# Substitutions in a helical minibinder against a DUF5615 domain

The target, from a bacterial DUF5615 domain-containing protein: MKILIDMNLSPDWVAVFGRYNITAVHWSTVGDTREKDSVIMEWARTNGYIVFTHDLDFGSLLAATGANTPSVIQVRTQDILPSSIENIVISALNQFESSLFSGALLTVDKAQSRVRILPIKRG

The starting minibinder, 69 residues long: QLYEEYRERYREEKHREIRRFFKRLEEAVERFIEYLRRELGVSREEANRLEDEMMDFLFRKLREAYQAV

Predicted complex (target, then binder):
Amino acid sequence: MKILIDMNLSPDWVAVFGRYNITAVHWSTVGDTREKDSVIMEWARTNGYIVFTHDLDFGSLLAATGANTPSVIQVRTQDILPSSIENIVISALNQFESSLFSGALLTVDKAQSRVRILPIKRG
Amino acid sequence: QLYEEYRERYREEKHREIRRFFKRLEEAVERFIEYLRRELGVSREEANRLEDEMMDFLFRKLREAYQAV
């Protein structure tokens, strides 16, 4: 499992994922920090990364294009600091691991995590 | 300037505008669901089901709007 961390989440997540033997890179070490989300998403798809983000735009791109990959994990909690939500994120990854490998939009929330299998379809 | 390059740029700009608009709608849905939960006492499970239904509708319309360009 390889995770690409979007600019709107802390680089500290690299070390957090590392403790669970999950390879992660933060976009700031990969490309232009002002890069368009569509370009970041294409990079993730071609290099086999799951996108980890606080932004809704990656999910919207999946929906609008009907793409099968990359998988996207979007965090929609009020507090996004690793120290605050680490356990919720790791639990969601473990619960939906097979879906994330085959293509999914995972929404992480304090109430519960929700998954949509890609491609995003009608109803 | 080649006509085909202009058309492609125009489509890309329209698609970004459409996504920006739907992102605002998605954020509004999130706020409305939180209102229902906090002020009207809707259970978290019921609120999540409603949110999923509203997002499914928005995703369908987003795809339709994308295809219309």
């Amino acid at each position: 499992m390889k995770i690409l961390i979007d600019m709107n989440l802390s680089p500290d997540w690299v070390a957090v994922f590392g403790r669970y033997n999950i390879t992660a890179v933060h976009w700031s070490t990969v490309g232009d920090t002002r890069e368009k989300d569509s370009v970041i998403m294409e990079w993730a798809r071609t290099n086999g990364y799951i996108v980890f983000t606080h932004d809704l735009d990656f999910g919207s791109l999946l929906a609008a294009t009907g793409a099968n990959t990359p998988s996207v994990i979007q965090v929609r909690t009020q507090d996004i600091l690793p120290s605050s939500i680490e356990n919720i994120v790791i639990s969601a990854l473990n619960q939906f691991e097979s879906s994330l490998f085959s293509g999914a939009l995972l929404t992480v929330d304090k109430a519960q995590s929700r998954v949509r299998i890609l491609p995003i379809k009608r109803g | 300037q080649l006509y085909e390059e202009y058309r492609e740029r125009y489509r890309e700009e329209k698609h970004r505008e459409i996504r920006r608009f739907f992102k605002r709608l998605e954020e509004a849905v999130e706020r409305f669901i939180e209102y229902l939960r906090r002020e009207l006492g809707v259970s978290r499970e019921e609120a999540n089901r409603l949110e999923d239904e509203m997002m499914d509708f928005l995703f369908r319309k987003l795809r339709e709007a994308y295809q219309a360009v």

The site combined a short target helix bearing L56, S60, L61, A63 and A64 with the acidic residues D55 and D57 and the arginines R76, R114, R116 and R122. Binder helix 1 brought R19 and K23 to the target's acids. Binder helix 2 brought E51, D52 and D56 to target R114 and R116, and laid F59, L62 and Y66 against the target helix.

All structures and binding outcomes here were computed, and none was measured. Each round was built on and compared with the parent, the best design up to that point.

## Round 1: M55L, R60A, Q67E

M55L, R60A and Q67E together made the design more likely to bind, by the model, and were carried forward. All sat on helix 2. Q67 had lacked a steady partner, whereas E67 formed a salt bridge with target R122. Binder R60 had rested against that same arginine, which A60 only grazed. Position 55 brushed target R116 before and after. Better charge matching around R122 was a plausible cause, but no substitution was isolated.

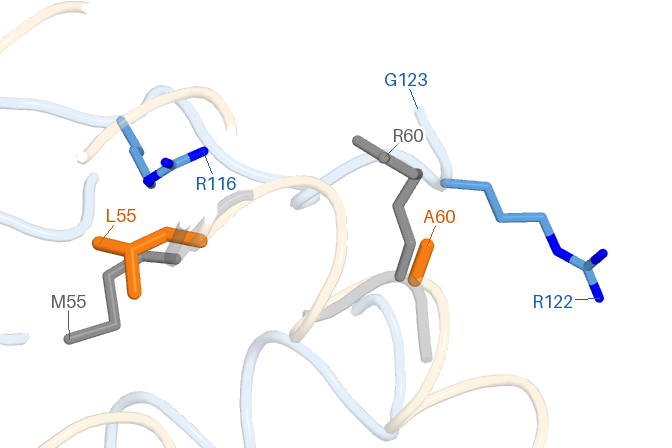
R60A and M55L near target R116, R122 and G123, with old side chains gray, new ones orange and target residues blue. Throughout, dashed lines are the polar contacts of just the one model drawn; some don't hold up in repeat predictions, and the text doesn't count them.

## Round 2: R19D, K23H, D52Y

With R19D, K23H and D52Y, the model found binding far less likely. In the parent, R19 and K23 had paired with target D57 and D55, and D52 with target R114 and R116. The variant could not be placed reliably, so its contacts were unknown. Losing complementary charges on both helices probably contributed.

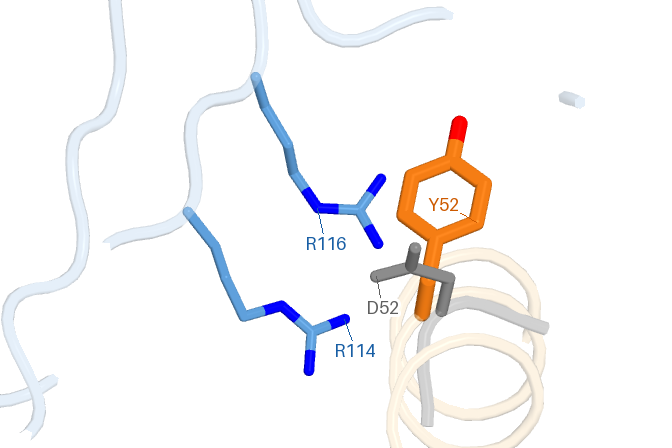
D52Y beside target R114 and R116, with the variant laid onto the parent's pose.

## Round 3: F59Y, A60M, L62Y

F59Y, A60M and L62Y left the design far less likely to bind in the prediction, and the binder shifted. Y59 left target R116 and I120 and hydrogen-bonded to target R76. Y62 moved from target A64 to L56 and D57, while M60 found no steady partner. Binder K23 lost its bridge to target D55. The tyrosines may have fitted the original arrangement poorly, and new hydrogen bonds did not rescue the design.

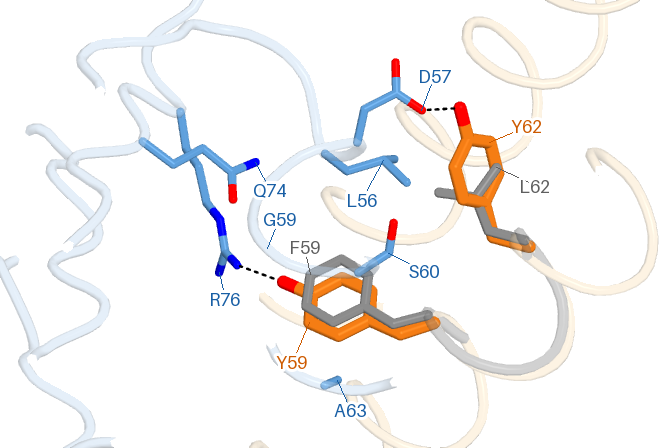
F59Y and L62Y among target L56, D57, S60, A63 and R76, with the parent laid onto the new pose.

## Round 4: E30Y

E30Y alone made binding more likely, by the model, and the variant became the parent. On helix 1, E30 had formed a salt bridge with target R76. Y30 instead lay against both L56 and R76 of the target, and binder E51 picked up a bridge to R76. The ring seemed to add nonpolar packing while the arginine still had an acidic partner.

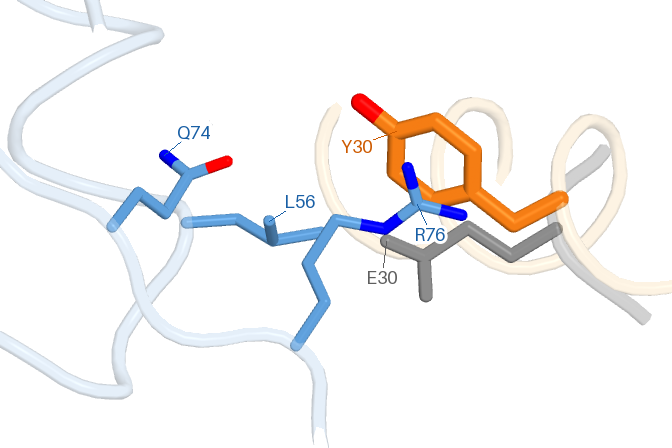
E30Y near target L56, Q74 and R76.

## Round 5: R9Y, E26Q, R63V

The model judged the R9Y, E26Q and R63V variant less likely to bind. Position 9 stayed off the interface, and Q26 kept target L56 while adding a hydrogen bond to target S60. V63 removed a positive charge near target R122 but lost contact with target A64, and binder E51 lost its bridge to target R76. Those losses may have outweighed the gains.

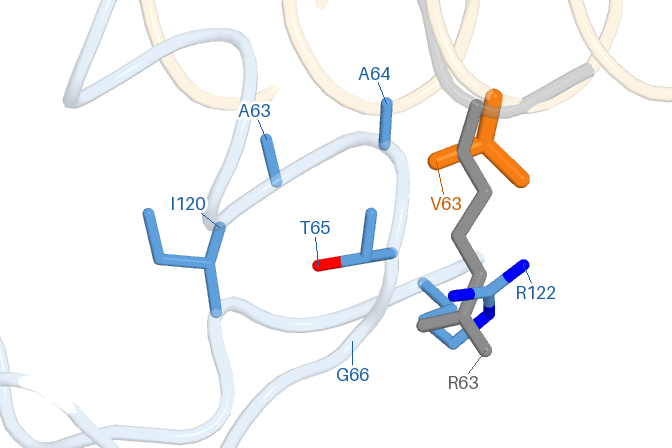
R63V near target A63, A64, I120 and R122.

## Round 6: Y30E, R44L, F59Y

After Y30E, R44L and F59Y, predicted binding was about as likely as before, so the parent stayed. E30 took back the bridge to target R76 from binder E51, and L44 settled against target Q112. Y59 kept the phenylalanine's contacts with target A63, R116 and I120, so tyrosine appeared tolerable in this setting. The contacts did not explain why undoing E30Y carried no clear cost here.

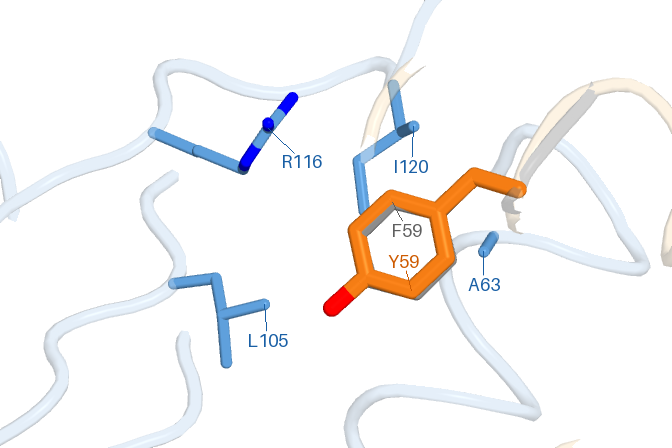
F59Y among target A63, L105, R116 and I120.

## Round 7: E27R, R44M, M54F

E27R, R44M and M54F made the design neither more nor less likely to bind, by the model, and were not kept. Position 27 still touched target L56, and position 54 still had no steady target contact. M44 lay against target Q112, which R44 had only skimmed, without evident benefit.

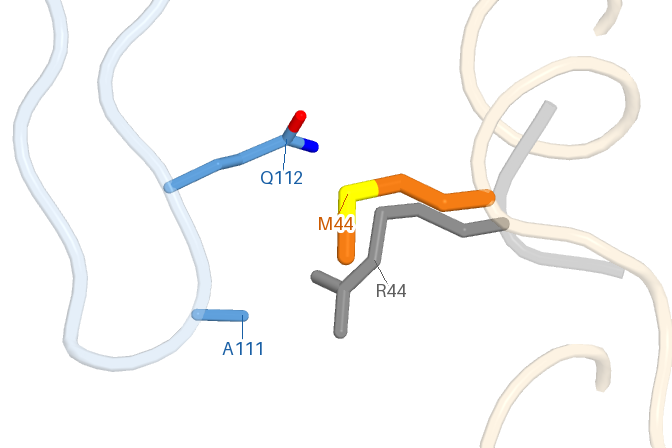
R44M beside target A111 and Q112.

## Round 8: E27R

On its own, E27R left the modelled likelihood of binding about the same, and the parent was retained. Both side chains rested on target L56, and binder K23 gained a bridge to target D57. A leucine can contact the aliphatic stretch of either residue, which may be why reversing the charge mattered little.

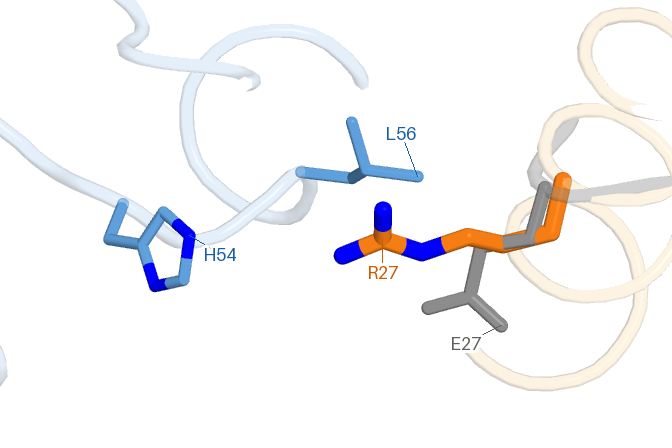
E27R near target H54 and L56.

## Round 9: E12D, R44M, M54L

The E12D, R44M and M54L variant was predicted to be about as likely to bind as the parent and was set aside. The shorter D12 preserved the salt bridge to target K36, suggesting that either acid could serve. M44 again met target Q112, and L54 remained off the interface.

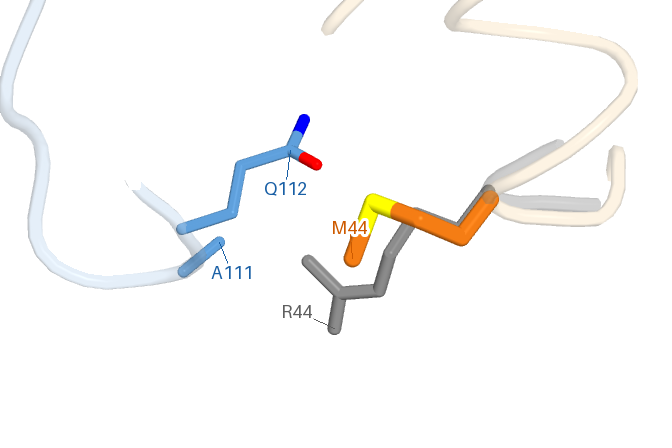
R44M with target A111 and Q112.

## Round 10: Y30H, D52K, F59W

Binding became far less likely, by the model, with Y30H, D52K and F59W. H30 kept target L56 and R76 and hydrogen-bonded to the latter, while W59 added target L105 to the existing contacts. K52 retained a backbone hydrogen bond to target R116, but gave up the bridges to R114 and R116 and put a positive charge beside R116. That reversal was the clearest suspect, although either ring change could have contributed.

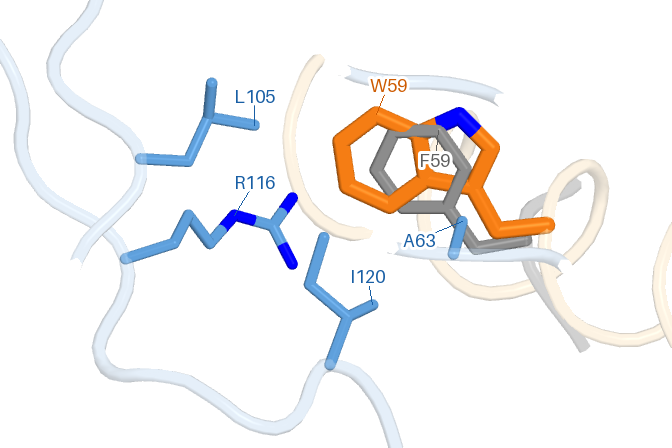
F59W among target A63, L105, R116 and I120.

## Round 11: Y30D, R44M, L55M

Y30D, R44M and L55M gave a design that the model rated less likely to bind. D30 formed a salt bridge with target R76 but lacked the tyrosine's contact with target L56. M44 touched target Q112, as in rounds with no net change, and position 55 stayed at the fringe of target R116. Loss of the ring was a plausible cause, though L55M could not be excluded.

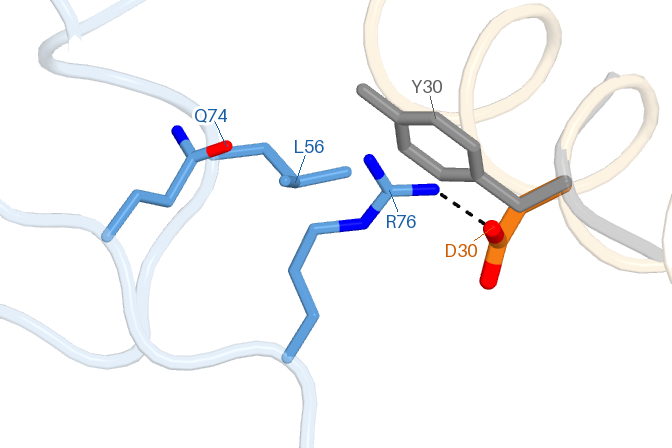
Y30D near target L56, Q74 and R76.

## Round 12: Y30E, L55M, A60R

Y30E, L55M and A60R made predicted binding far less likely. E30 traded ring packing for a bridge to target R76, and binder E26 and E27 also came away from target L56. M55 still only grazed target R116, while R60 pressed against target R122 and G123. Only E67 still differed from the starting sequence, so it could not sustain the earlier gains alone.

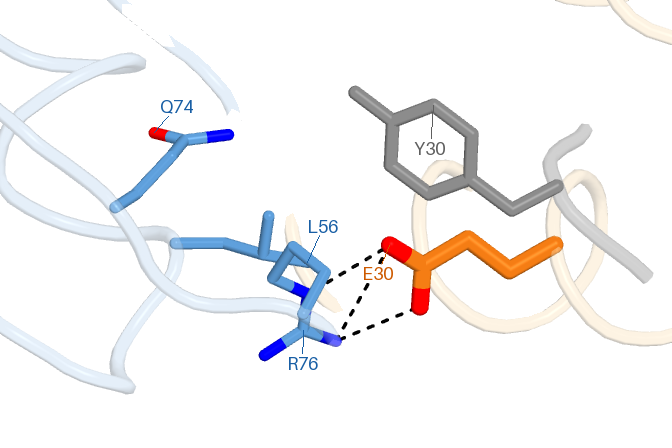
Y30E near target L56, Q74 and R76.

## Round 13: L62Y

The single substitution L62Y left the design far less likely to bind, by the model. L62 had sat against target S60 and A64. Y62 kept both and reached target A63, but binder D52 lost its backbone hydrogen bond to target R116. Such small target residues let a helix approach closely, so the bulkier ring may have disturbed the seating of helix 2.

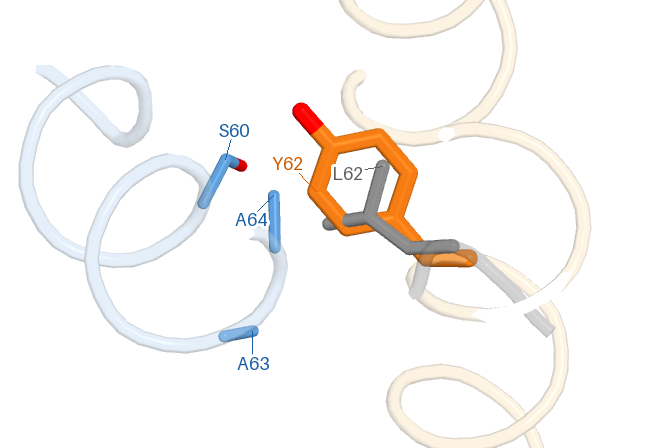
L62Y against target S60, A63 and A64.

## Round 14: R44M

R44M by itself made no appreciable difference to how likely the model found binding, and was not adopted. R44 had lightly brushed target A111 and Q112, whereas M44 made fuller contact with Q112. Packing at this edge of the site apparently counted for little.

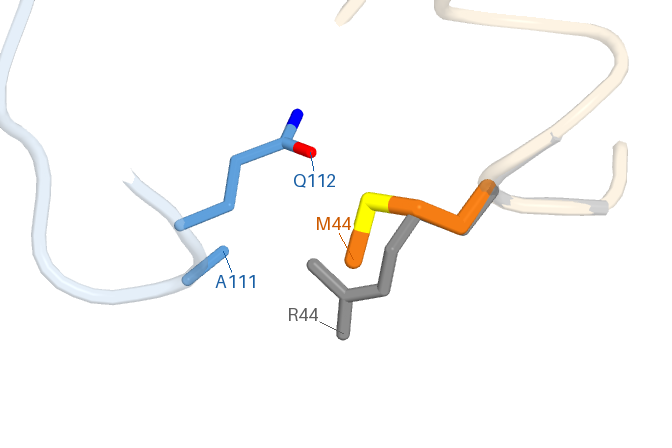
R44M next to target A111 and Q112.

## Round 15: R19K, Y66N, E67K

With R19K, Y66N and E67K, the design was computed to be far less likely to bind. In the parent, R19 had engaged target D57, S60 and L61, Y66 had covered target A64, and E67 had paired with target R122. No dependable pose emerged for the variant. Repulsion between K67 and that arginine was conceivable, but the three effects could not be separated.

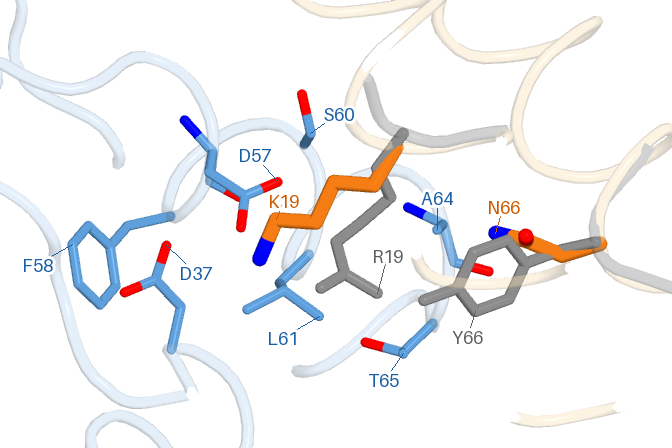
R19K and Y66N near target D57, S60, L61 and A64, with the variant laid onto the parent's pose.

## Round 16: R19K

R19K alone was enough to make binding far less likely, by the model. R19 had bridged to target D57 while lying across S60 and L61, but K19 merely grazed L61. Binder K23 switched from target D55 to D57, and binder E51 lost its bridge to target R76. Positive charge was evidently insufficient. Arginine's longer reach and flat guanidinium group probably allowed it to pair and pack at once.

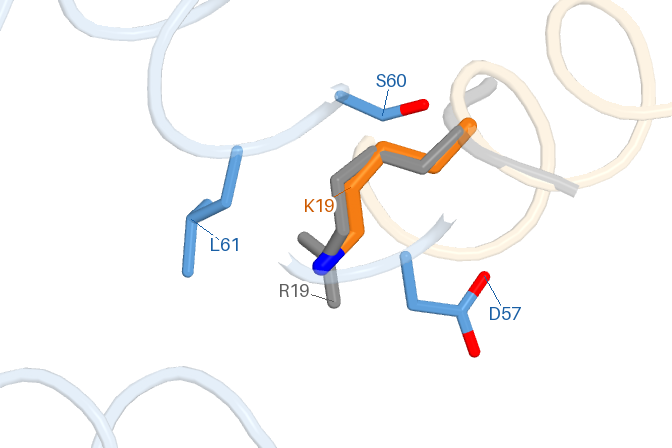
R19K beside target D57, S60 and L61.

## Round 17: E26K

The model found the E26K variant less likely to bind. Like E26, K26 leaned on target L56, and it added hydrogen bonds to that residue's backbone and to target S60. These contacts did not explain the decline, though extra positive charge may have suited the arginine-rich site poorly.

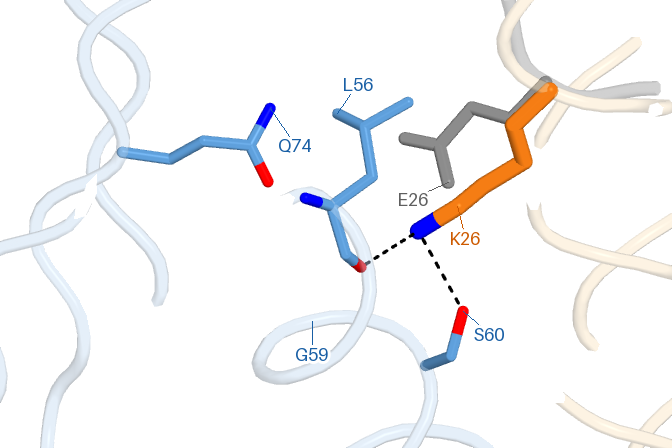
E26K near target L56, G59, S60 and Q74.

## Round 18: F59M

F59M made the design far less likely to bind in the prediction. M59 touched target A63, R116 and I120, just as F59 had, but binder D52 lost its backbone hydrogen bond to R116. A flexible methionine probably filled this patch less well than a rigid aromatic ring.

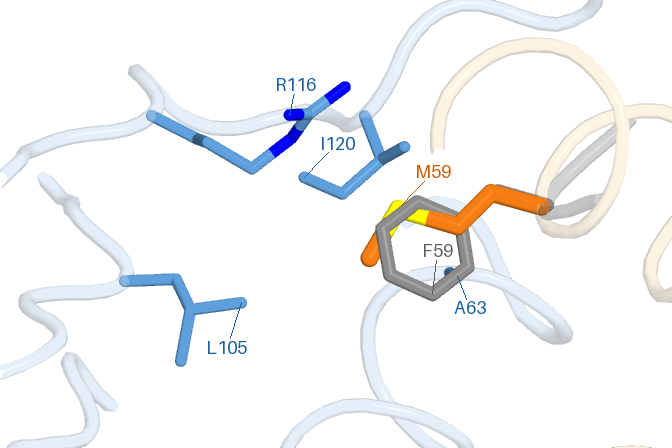
F59M among target A63, L105, R116 and I120.

## The final design

The best design came from round 4 and carried E30Y, M55L, R60A and Q67E. By the model, it was far more likely to bind than the starting design, and its interface was predicted with confidence.

Final sequence: QLYEEYRERYREEKHREIRRFFKRLEEAVYRFIEYLRRELGVSREEANRLEDEMLDFLFAKLREAYEAV

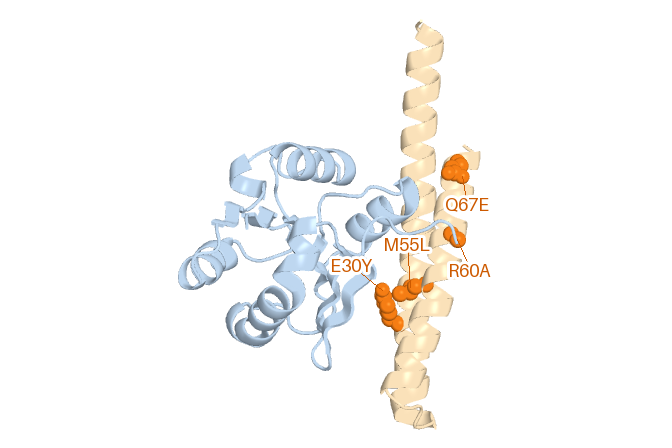
The final complex, with the target pale blue, the binder pale orange and side chains that differ from the start as orange spheres.

## What the target wanted from a binder

On helix 1, the predictions favored arginine at 19 against target D57, S60 and L61, and tyrosine at 30 over target L56 and R76, although one combination lost that tyrosine without penalty. On helix 2, they favored phenylalanine at 59 against target A63, R116 and I120, with tyrosine tolerated in one setting, and leucine at 62 against target S60 and A64.

Around this core, the favored design matched the target's charges. Binder K23 faced target D55, binder E51, D52 and D56 faced the target's R76, R114 and R116 cluster, and binder E67 and a small A60 lay by target R122. Support for these came from contacts and combined substitutions only. Binder positions 12, 27, 44 and 54 tolerated the substitutions that were tried in neutral rounds, but offered no gain.

The predictions argued against lysine at binder positions 19 or 26, methionine at 59, tyrosine at 62 and, less directly, positive charge at 52, 60 or 67. They favored side chains that fitted in both shape and charge, since keeping the charge or adding contacts did not by itself preserve predicted binding.